A small protein that binds an exposed helical surface has to solve a chemical problem. It must shield oily side chains from water while giving nearby charges and backbone groups acceptable partners. This site, on a transposase zinc-ribbon domain-containing protein from Desulfobacterales, mixed leucines and phenylalanines with glutamates, arginines and stretches of loop. All structures and outcomes here were computed, and none was measured.

The target sequence: METTENTATAINPGTPATFTAADALAAFGPEFLDAGFCQDWVLRRLHPAGVFCPGCGAAIEGDNRLQRFWNGLRLTCPACGKFFTALTGTFLARSQQSFTELVLLAFLLEAGFSNTETARLVRNHPNTVRMWRLKFETLKEVESLIHAH

The starting binder, a 63-residue design with three helices: SKPFNPLELPEKLKEDPEAKNYLKKLLDELIEEFEKNPSISREEIIKRIKKAMEKAWDKFVAQ

In silico complex, binder last:
Amino acid sequence: METTENTATAINPGTPATFTAADALAAFGPEFLDAGFCQDWVLRRLHPAGVFCPGCGAAIEGDNRLQRFWNGLRLTCPACGKFFTALTGTFLARSQQSFTELVLLAFLLEAGFSNTETARLVRNHPNTVRMWRLKFETLKEVESLIHAH
Amino acid sequence: SKPFNPLELPEKLKEDPEAKNYLKKLLDELIEEFEKNPSISREEIIKRIKKAMEKAWDKFVAQ
Repeated sequence: METTENTATAINPGTPATFTAADALAAFGPEFLDAGFCQDWVLRRLHPAGVFCPGCGAAIEGDNRLQRFWNGLRLTCPACGKFFTALTGTFLARSQQSFTELVLLAFLLEAGFSNTETARLVRNHPNTVRMWRLKFETLKEVESLIHAH
Repeated sequence: SKPFNPLELPEKLKEDPEAKNYLKKLLDELIEEFEKNPSISREEIIKRIKKAMEKAWDKFVAQ
């Protein structure tokens, strides 16, 4: 599942049927498609186990380094010297889509809009949208396996 | 308690066909408007889509 509450660390496949308008507004309202929020959402999904150097695998520590990482800024691994960002080594490494566009794509595709409808709406080629659908489906499968544990 | 998850609204749309049809109608109208105005910026497109989603949210979730 998704996410509630508040709530006993439960990661549940379904959102509880009862949630308030305030909860819904917080989940969707002014934060939906906000650039900073979209960045944080995407980066947390790319790195659910924490922050590691993509070159040598060393755990990245230090409040300043972690702040740079989660803000999408470049940093240097203190162990091996590799220069990287939160996108290095991920399926987004060379993406030209903004984080806001990625969240919008994920939303539309998860809501069941077709590749063609989505492409017309966001001005991408349908093949580009299809590629993102496959990538998002792969991420969902990984998240499902993680939550099964 | 949990961080914002933009995919929670799509689950509501799957559960409520009326909400999905309402949003789809708004987005279909936007597609036609965007095709008539090829110079509209990507930022304005995203803003317009966000407003359509907020309307659907206000109508079907905030009640």

Each candidate was made from the running best and compared with it. Mutations always refer to the binder.

The first candidate was E11->V + N37->L. E11, in helix 1, had no steady target contact, while N37, in a loop, hydrogen-bonded to the target's R123 through backbone. The pair was predicted to leave the interaction about the same, and was not kept. The binder shifted, but V11 found no partner and L37 retained the bond, which presumably did not need the asparagine side chain.

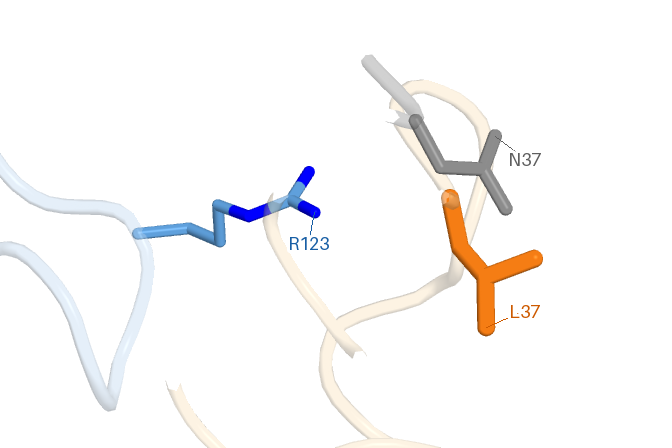
N37->L beside the target's R123, with the old side chain gray, the new one orange and target residues blue. In every panel, a dashed line is a polar contact in that particular model; the text goes by what most predictions agree on, which may be fewer bonds.

In K14->V + F34->I, the helix 1 lysine had bonded to the backbone of the target's E110, and the helix 2 phenylalanine had made a backbone bond to its R123. The target was expected to be bound about as well as before, so the start stayed. In a shifted pose, V14 only grazed E110 and binder N37 lost its bond, while I34 and binder I46 gained packing on the target's L121 and L33, respectively. Gains and losses may have cancelled.

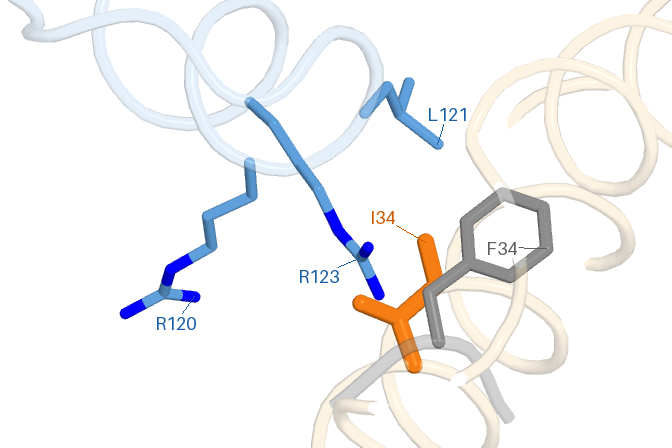
F34->I with the target's R120, L121 and R123.

L7->K replaced a helix 1 leucine that lay against the target's W41. The computed verdict was inconsequential, and the mutation was set aside. K7 only brushed the target's A26, though new contacts elsewhere, including binder L23 on the target's F113, may have compensated.

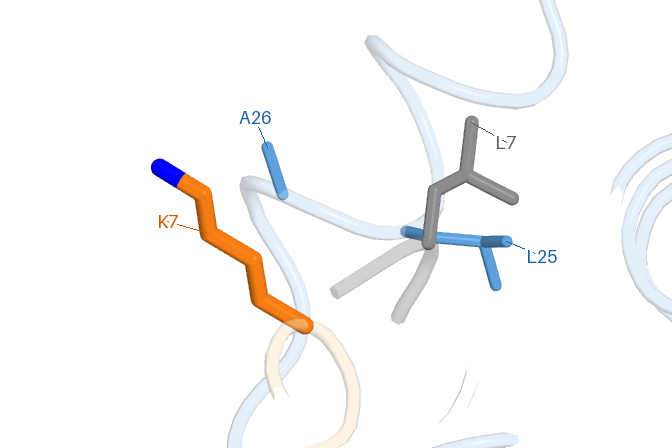
L7->K near the target's L25 and A26, with the old binder overlaid on the new pose.

I45->S changed a helix 3 residue that rested on the target's R123. Of the two designs, the better predicted binder was the variant, which became the running best. S45 hardly reached the target's L121 and R123, and binder F34 and N37 lost their backbone bonds to R123. Those losses do not explain a gain, but the pose moved, so the smaller side chain perhaps let the binder settle more favorably.

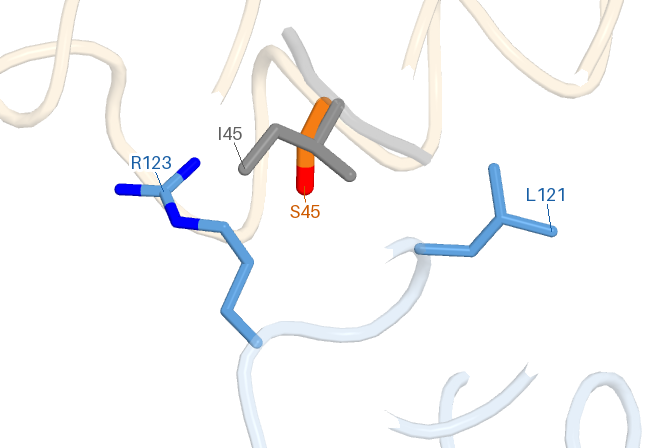
I45->S with the target's L121 and R123.

Next came L7->Y, at a leucine that now touched the target's W41, A106 and E110. It left the modelled interaction essentially alone and was dropped. The tyrosine kept only W41, suggesting that the other contacts mattered little.

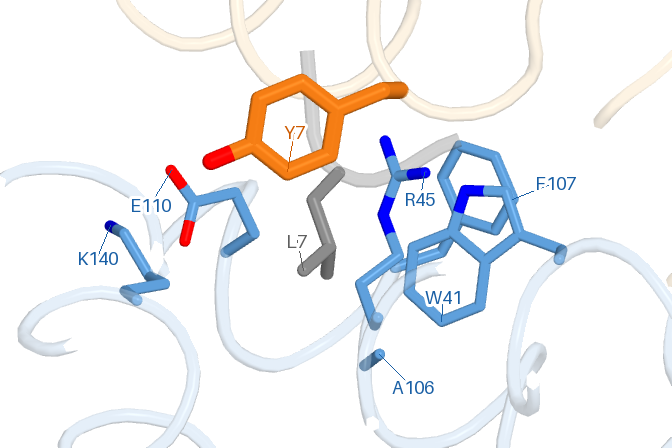
L7->Y among target residues including W41, A106, F107 and E110.

E35->S altered a helix 2 glutamate that formed a salt bridge with the target's R120. The target was predicted to be bound worse than by the running best. Serine made no lasting contact, probably because it is too short and uncharged to hold the arginine.

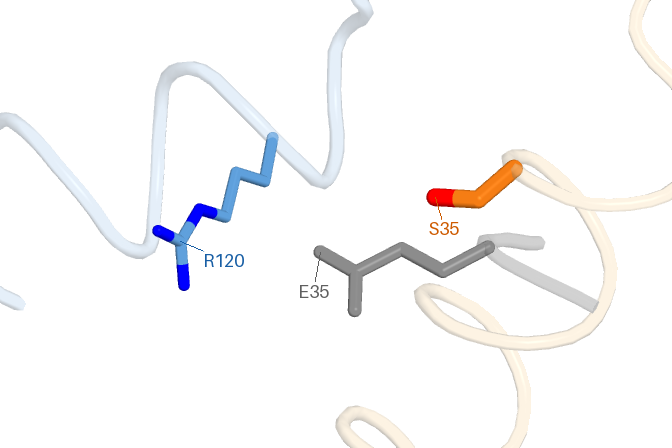
E35->S and the target's R120.

L13->R put arginine in place of a helix 1 leucine that sat against the target's F107. The computed verdict was severely detrimental. No reliable binding arrangement emerged, leaving no contacts to read, but forcing a charge into an oily patch is a plausible cause.

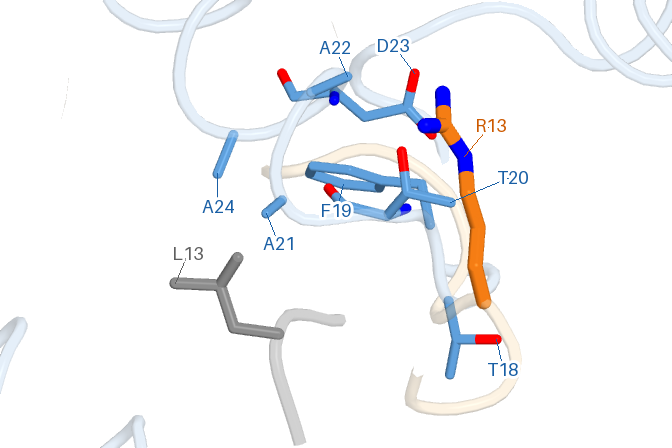
L13->R overlaid on the earlier pose, with target residues T18 through A24.

F4->R + E35->P changed a phenylalanine near the binder's N-terminus, which touched the target's F28 and F37, and the glutamate paired with its R120. Of the two designs, the running best was predicted to bind better. The pose shifted, R4 lay on the target's A27 and F28, and P35 had no partner. Binder K20 also lost its bond to the target's A111. The missing salt bridge fit the serine result, though either mutation could have contributed.

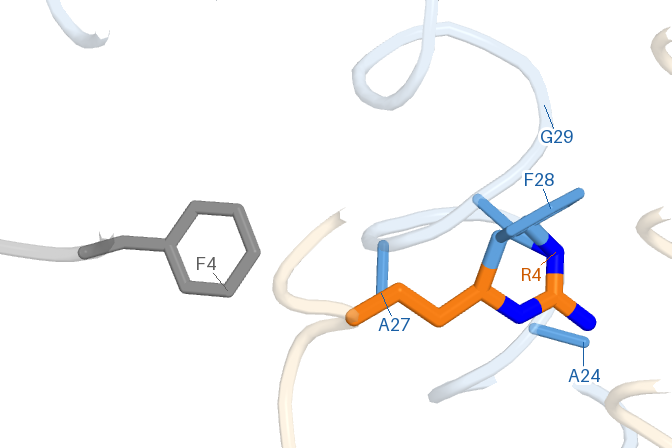
F4->R near the target's A24, A27, F28 and G29, with the old binder overlaid on the new pose.

In L7->K + K20->F, the leucine had touched the target's W41, A106 and E110, and the helix 2 lysine had bonded to the backbone of its A111. Together they strengthened the predicted interaction, and both were carried forward. The binder repositioned, with K7 against the target's L25 and A26 and F20 against its F113. Ring-to-ring packing is an appealing explanation, since L7->K alone had been neutral. That test used an earlier design, however, so the credit stayed with the pair.

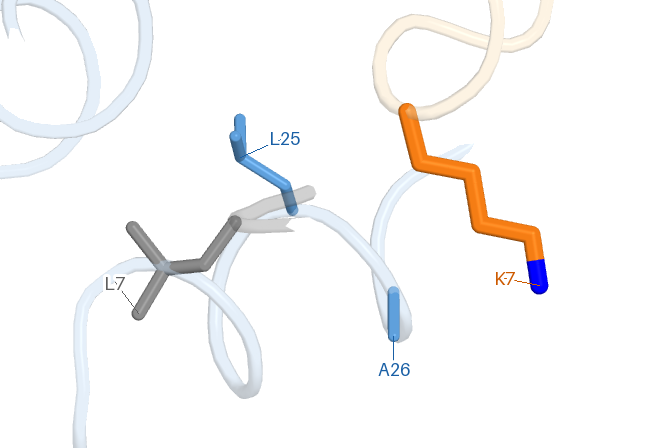
L7->K beside the target's L25 and A26, with the old binder overlaid on the new pose.

N37->S changed a loop residue that by now only skimmed the target's R123. Expected binding matched that of the running best, which was retained. S37 had no steady contact, and there had apparently been little to lose.

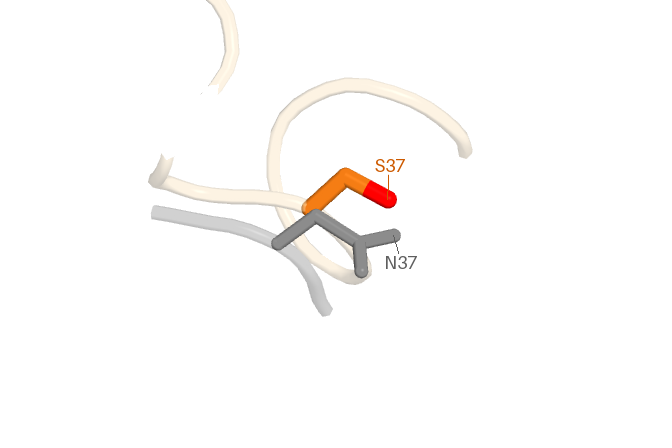
N37->S, with no target residue near enough to draw.

K50->P replaced a well-connected helix 3 lysine. It bonded to the backbone of the target's P30 and F32, leaned on F32 and L33, and formed a salt bridge with D34. The computed verdict was detrimental. P50 kept only L33, and contacts rearranged around binder P6 and I46. Proline cannot donate hydrogen bonds or pair with an acid, and it may also have distorted the helix.

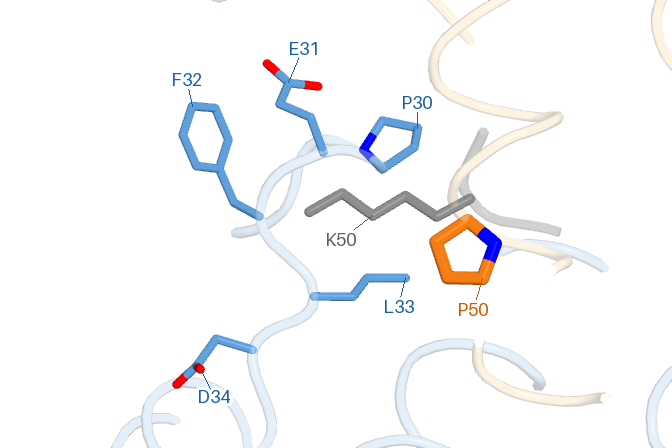
K50->P with the target's loop from P30 to D34.

F20->L swapped the ring lying on the target's F113 for a branched side chain. Between the two, the predictions favored the running best. Leucine scarcely reached F113, which suggested that being oily was not enough without the ring's size and flat face.

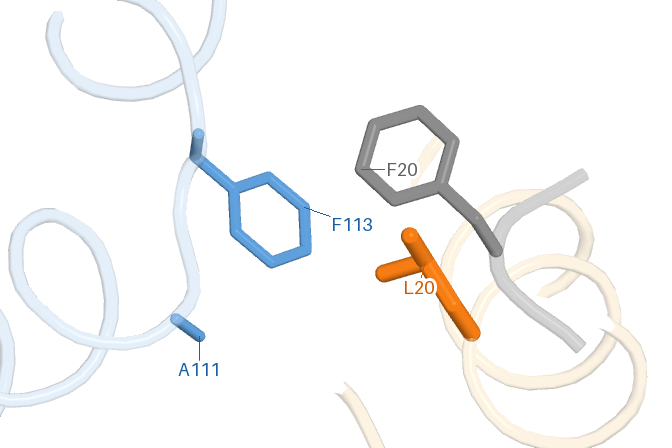
F20->L with the target's A111 and F113.

K14->R changed a lysine that met the target's E110 through packing, a salt bridge and a bond to its backbone. The modelled interaction was about unchanged, and lysine stayed. Arginine preserved both polar links, as might be expected from another long, positive side chain.

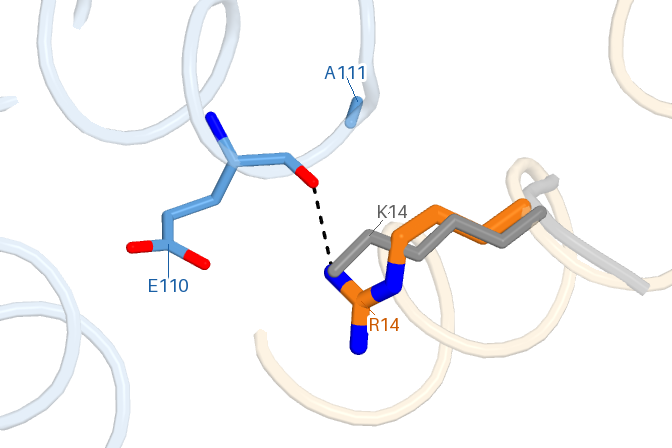
K14->R with the target's E110 and A111.

E35->N returned to the glutamate bridging to the target's R120. The target was expected to be held less well than by the running best. N35 made no steady contact, and binder P6 lost touch with the target's F28. As with serine, a shorter, neutral polar group seemed unable to replace the acid.

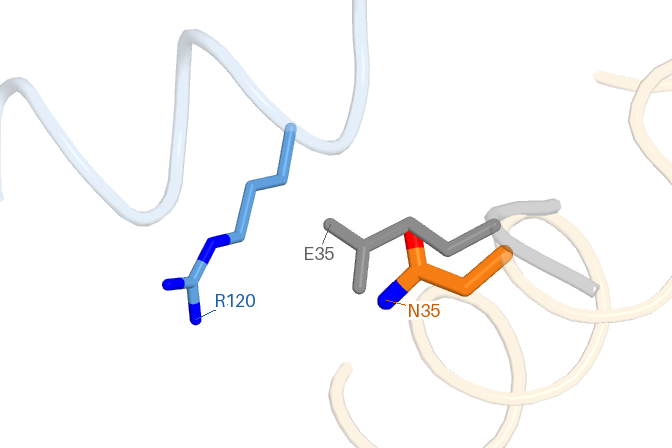
E35->N and the target's R120.

F20->V + I40->V altered the ring on the target's F113 and a loop residue with a backbone bond to its R123. The computed verdict was strongly detrimental. V40 kept its bond, but V20 lost contact, and binder K50 lost its bond to the target's P30. Given the leucine result, position 20 was the likelier culprit, although the mutations were not separated.

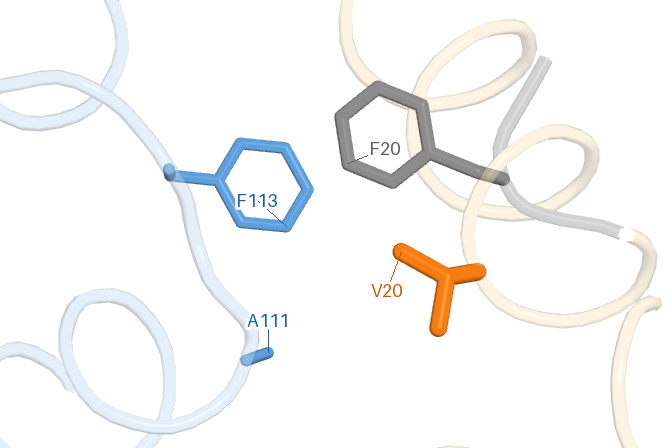
F20->V with the target's A111 and F113.

F20->N + M53->Q replaced the same ring and a helix 3 methionine that touched the target's F107. The running best was by far the better predicted binder. The variant found no dependable pose, possibly because two oily contacts became polar at once.

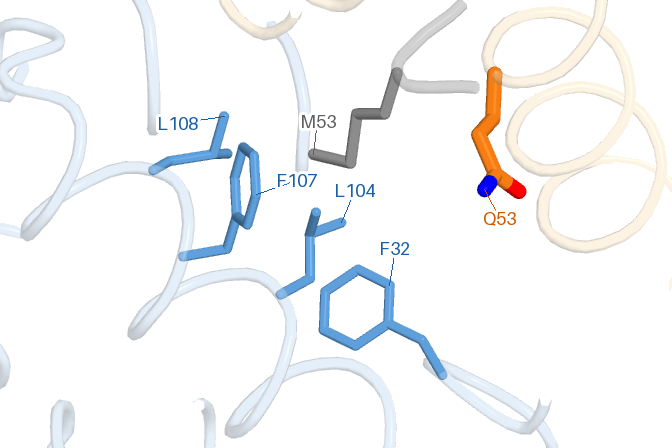
M53->Q overlaid on the earlier pose, with the target's F32, L104, F107 and L108.

P38->E + I40->G changed the loop between helices 2 and 3, where P38 grazed the target's R123 and I40 bonded to it through backbone. The pair greatly weakened the predicted interaction. The binder could not be placed with confidence. Removing a rigid proline and adding a flexible glycine may have loosened the loop.

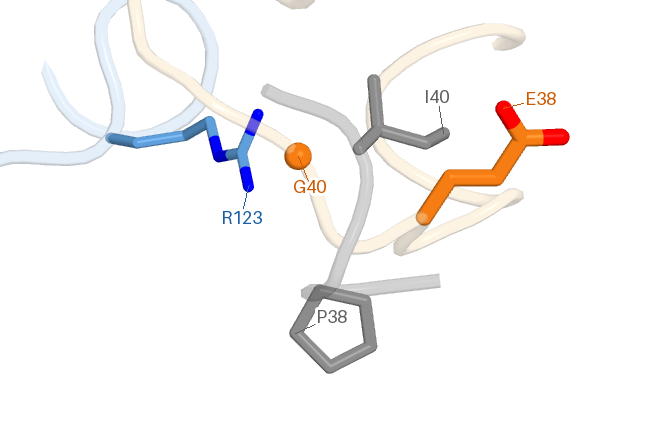
P38->E + I40->G overlaid on the earlier pose, with the target's R123.

P10->E replaced a helix 1 proline that lay against the target's L25, F107 and A111. The target was predicted to be bound far better, and the variant became the running best. E10 kept those contacts and added the target's E110, while binder F4 gained its P30. Yet two negative charges now sat close together, and binder K14 lost its salt bridge to E110. The contacts do not explain so large a gain, though removing proline may have helped the helix.

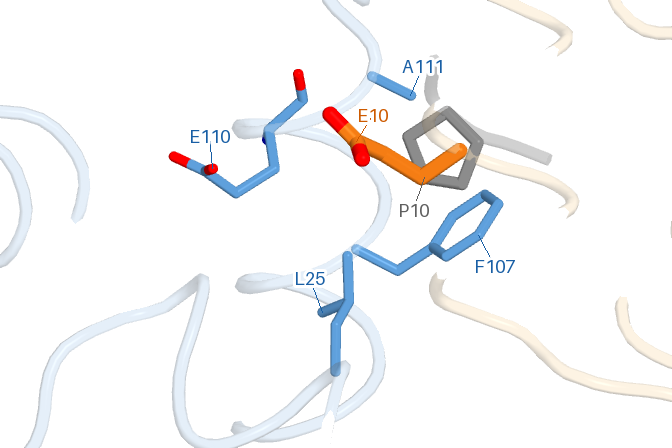
P10->E with the target's L25, F107, E110 and A111.

L27->P changed a helix 2 leucine that rested on the target's F113 and L121. The computed verdict was heavily detrimental, and leucine stayed. No trustworthy pose was found, probably because proline both removed packing and disrupted the middle of the helix.

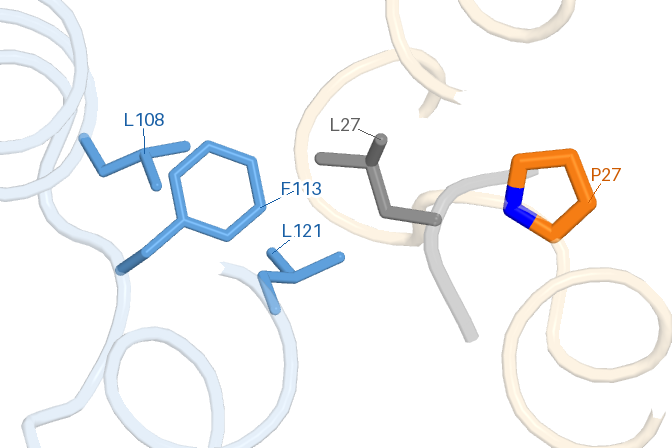
L27->P overlaid on the earlier pose, with the target's L108, F113 and L121.

The overall best carried L7->K + P10->E + K20->F + I45->S. It had a confidently modelled interface and was predicted to bind far better than the start.

Its sequence: SKPFNPKELEEKLKEDPEAFNYLKKLLDELIEEFEKNPSISREESIKRIKKAMEKAWDKFVAQ

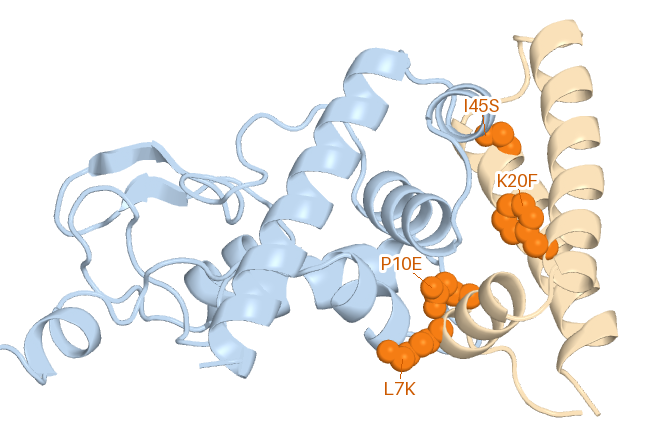
The final complex, with the target pale blue, the binder pale orange and side chains that differ from the start as orange spheres.

For this target, the predictions favored an oily center. Binder L13 and M53 covered the target's F107, while F20 and L27 covered its F113, with phenylalanine preferred to leucine at position 20. Binder I31 and I49 packed on the target's L121, though neither was tested.

Around that center, the predictions favored an acid at binder position 35 for the target's R120, and lysine over proline at 50 for its P30 to D34 loop. They also preferred serine to isoleucine at 45 and glutamate to proline at 10, for less certain reasons. Binder positions 7, 14 and 37 tolerated the substitutions tried. The changes to avoid were a charge at 13, smaller residues at 20, neutral ones at 35, proline at 27 or 50, and the paired loop change at 38 and 40.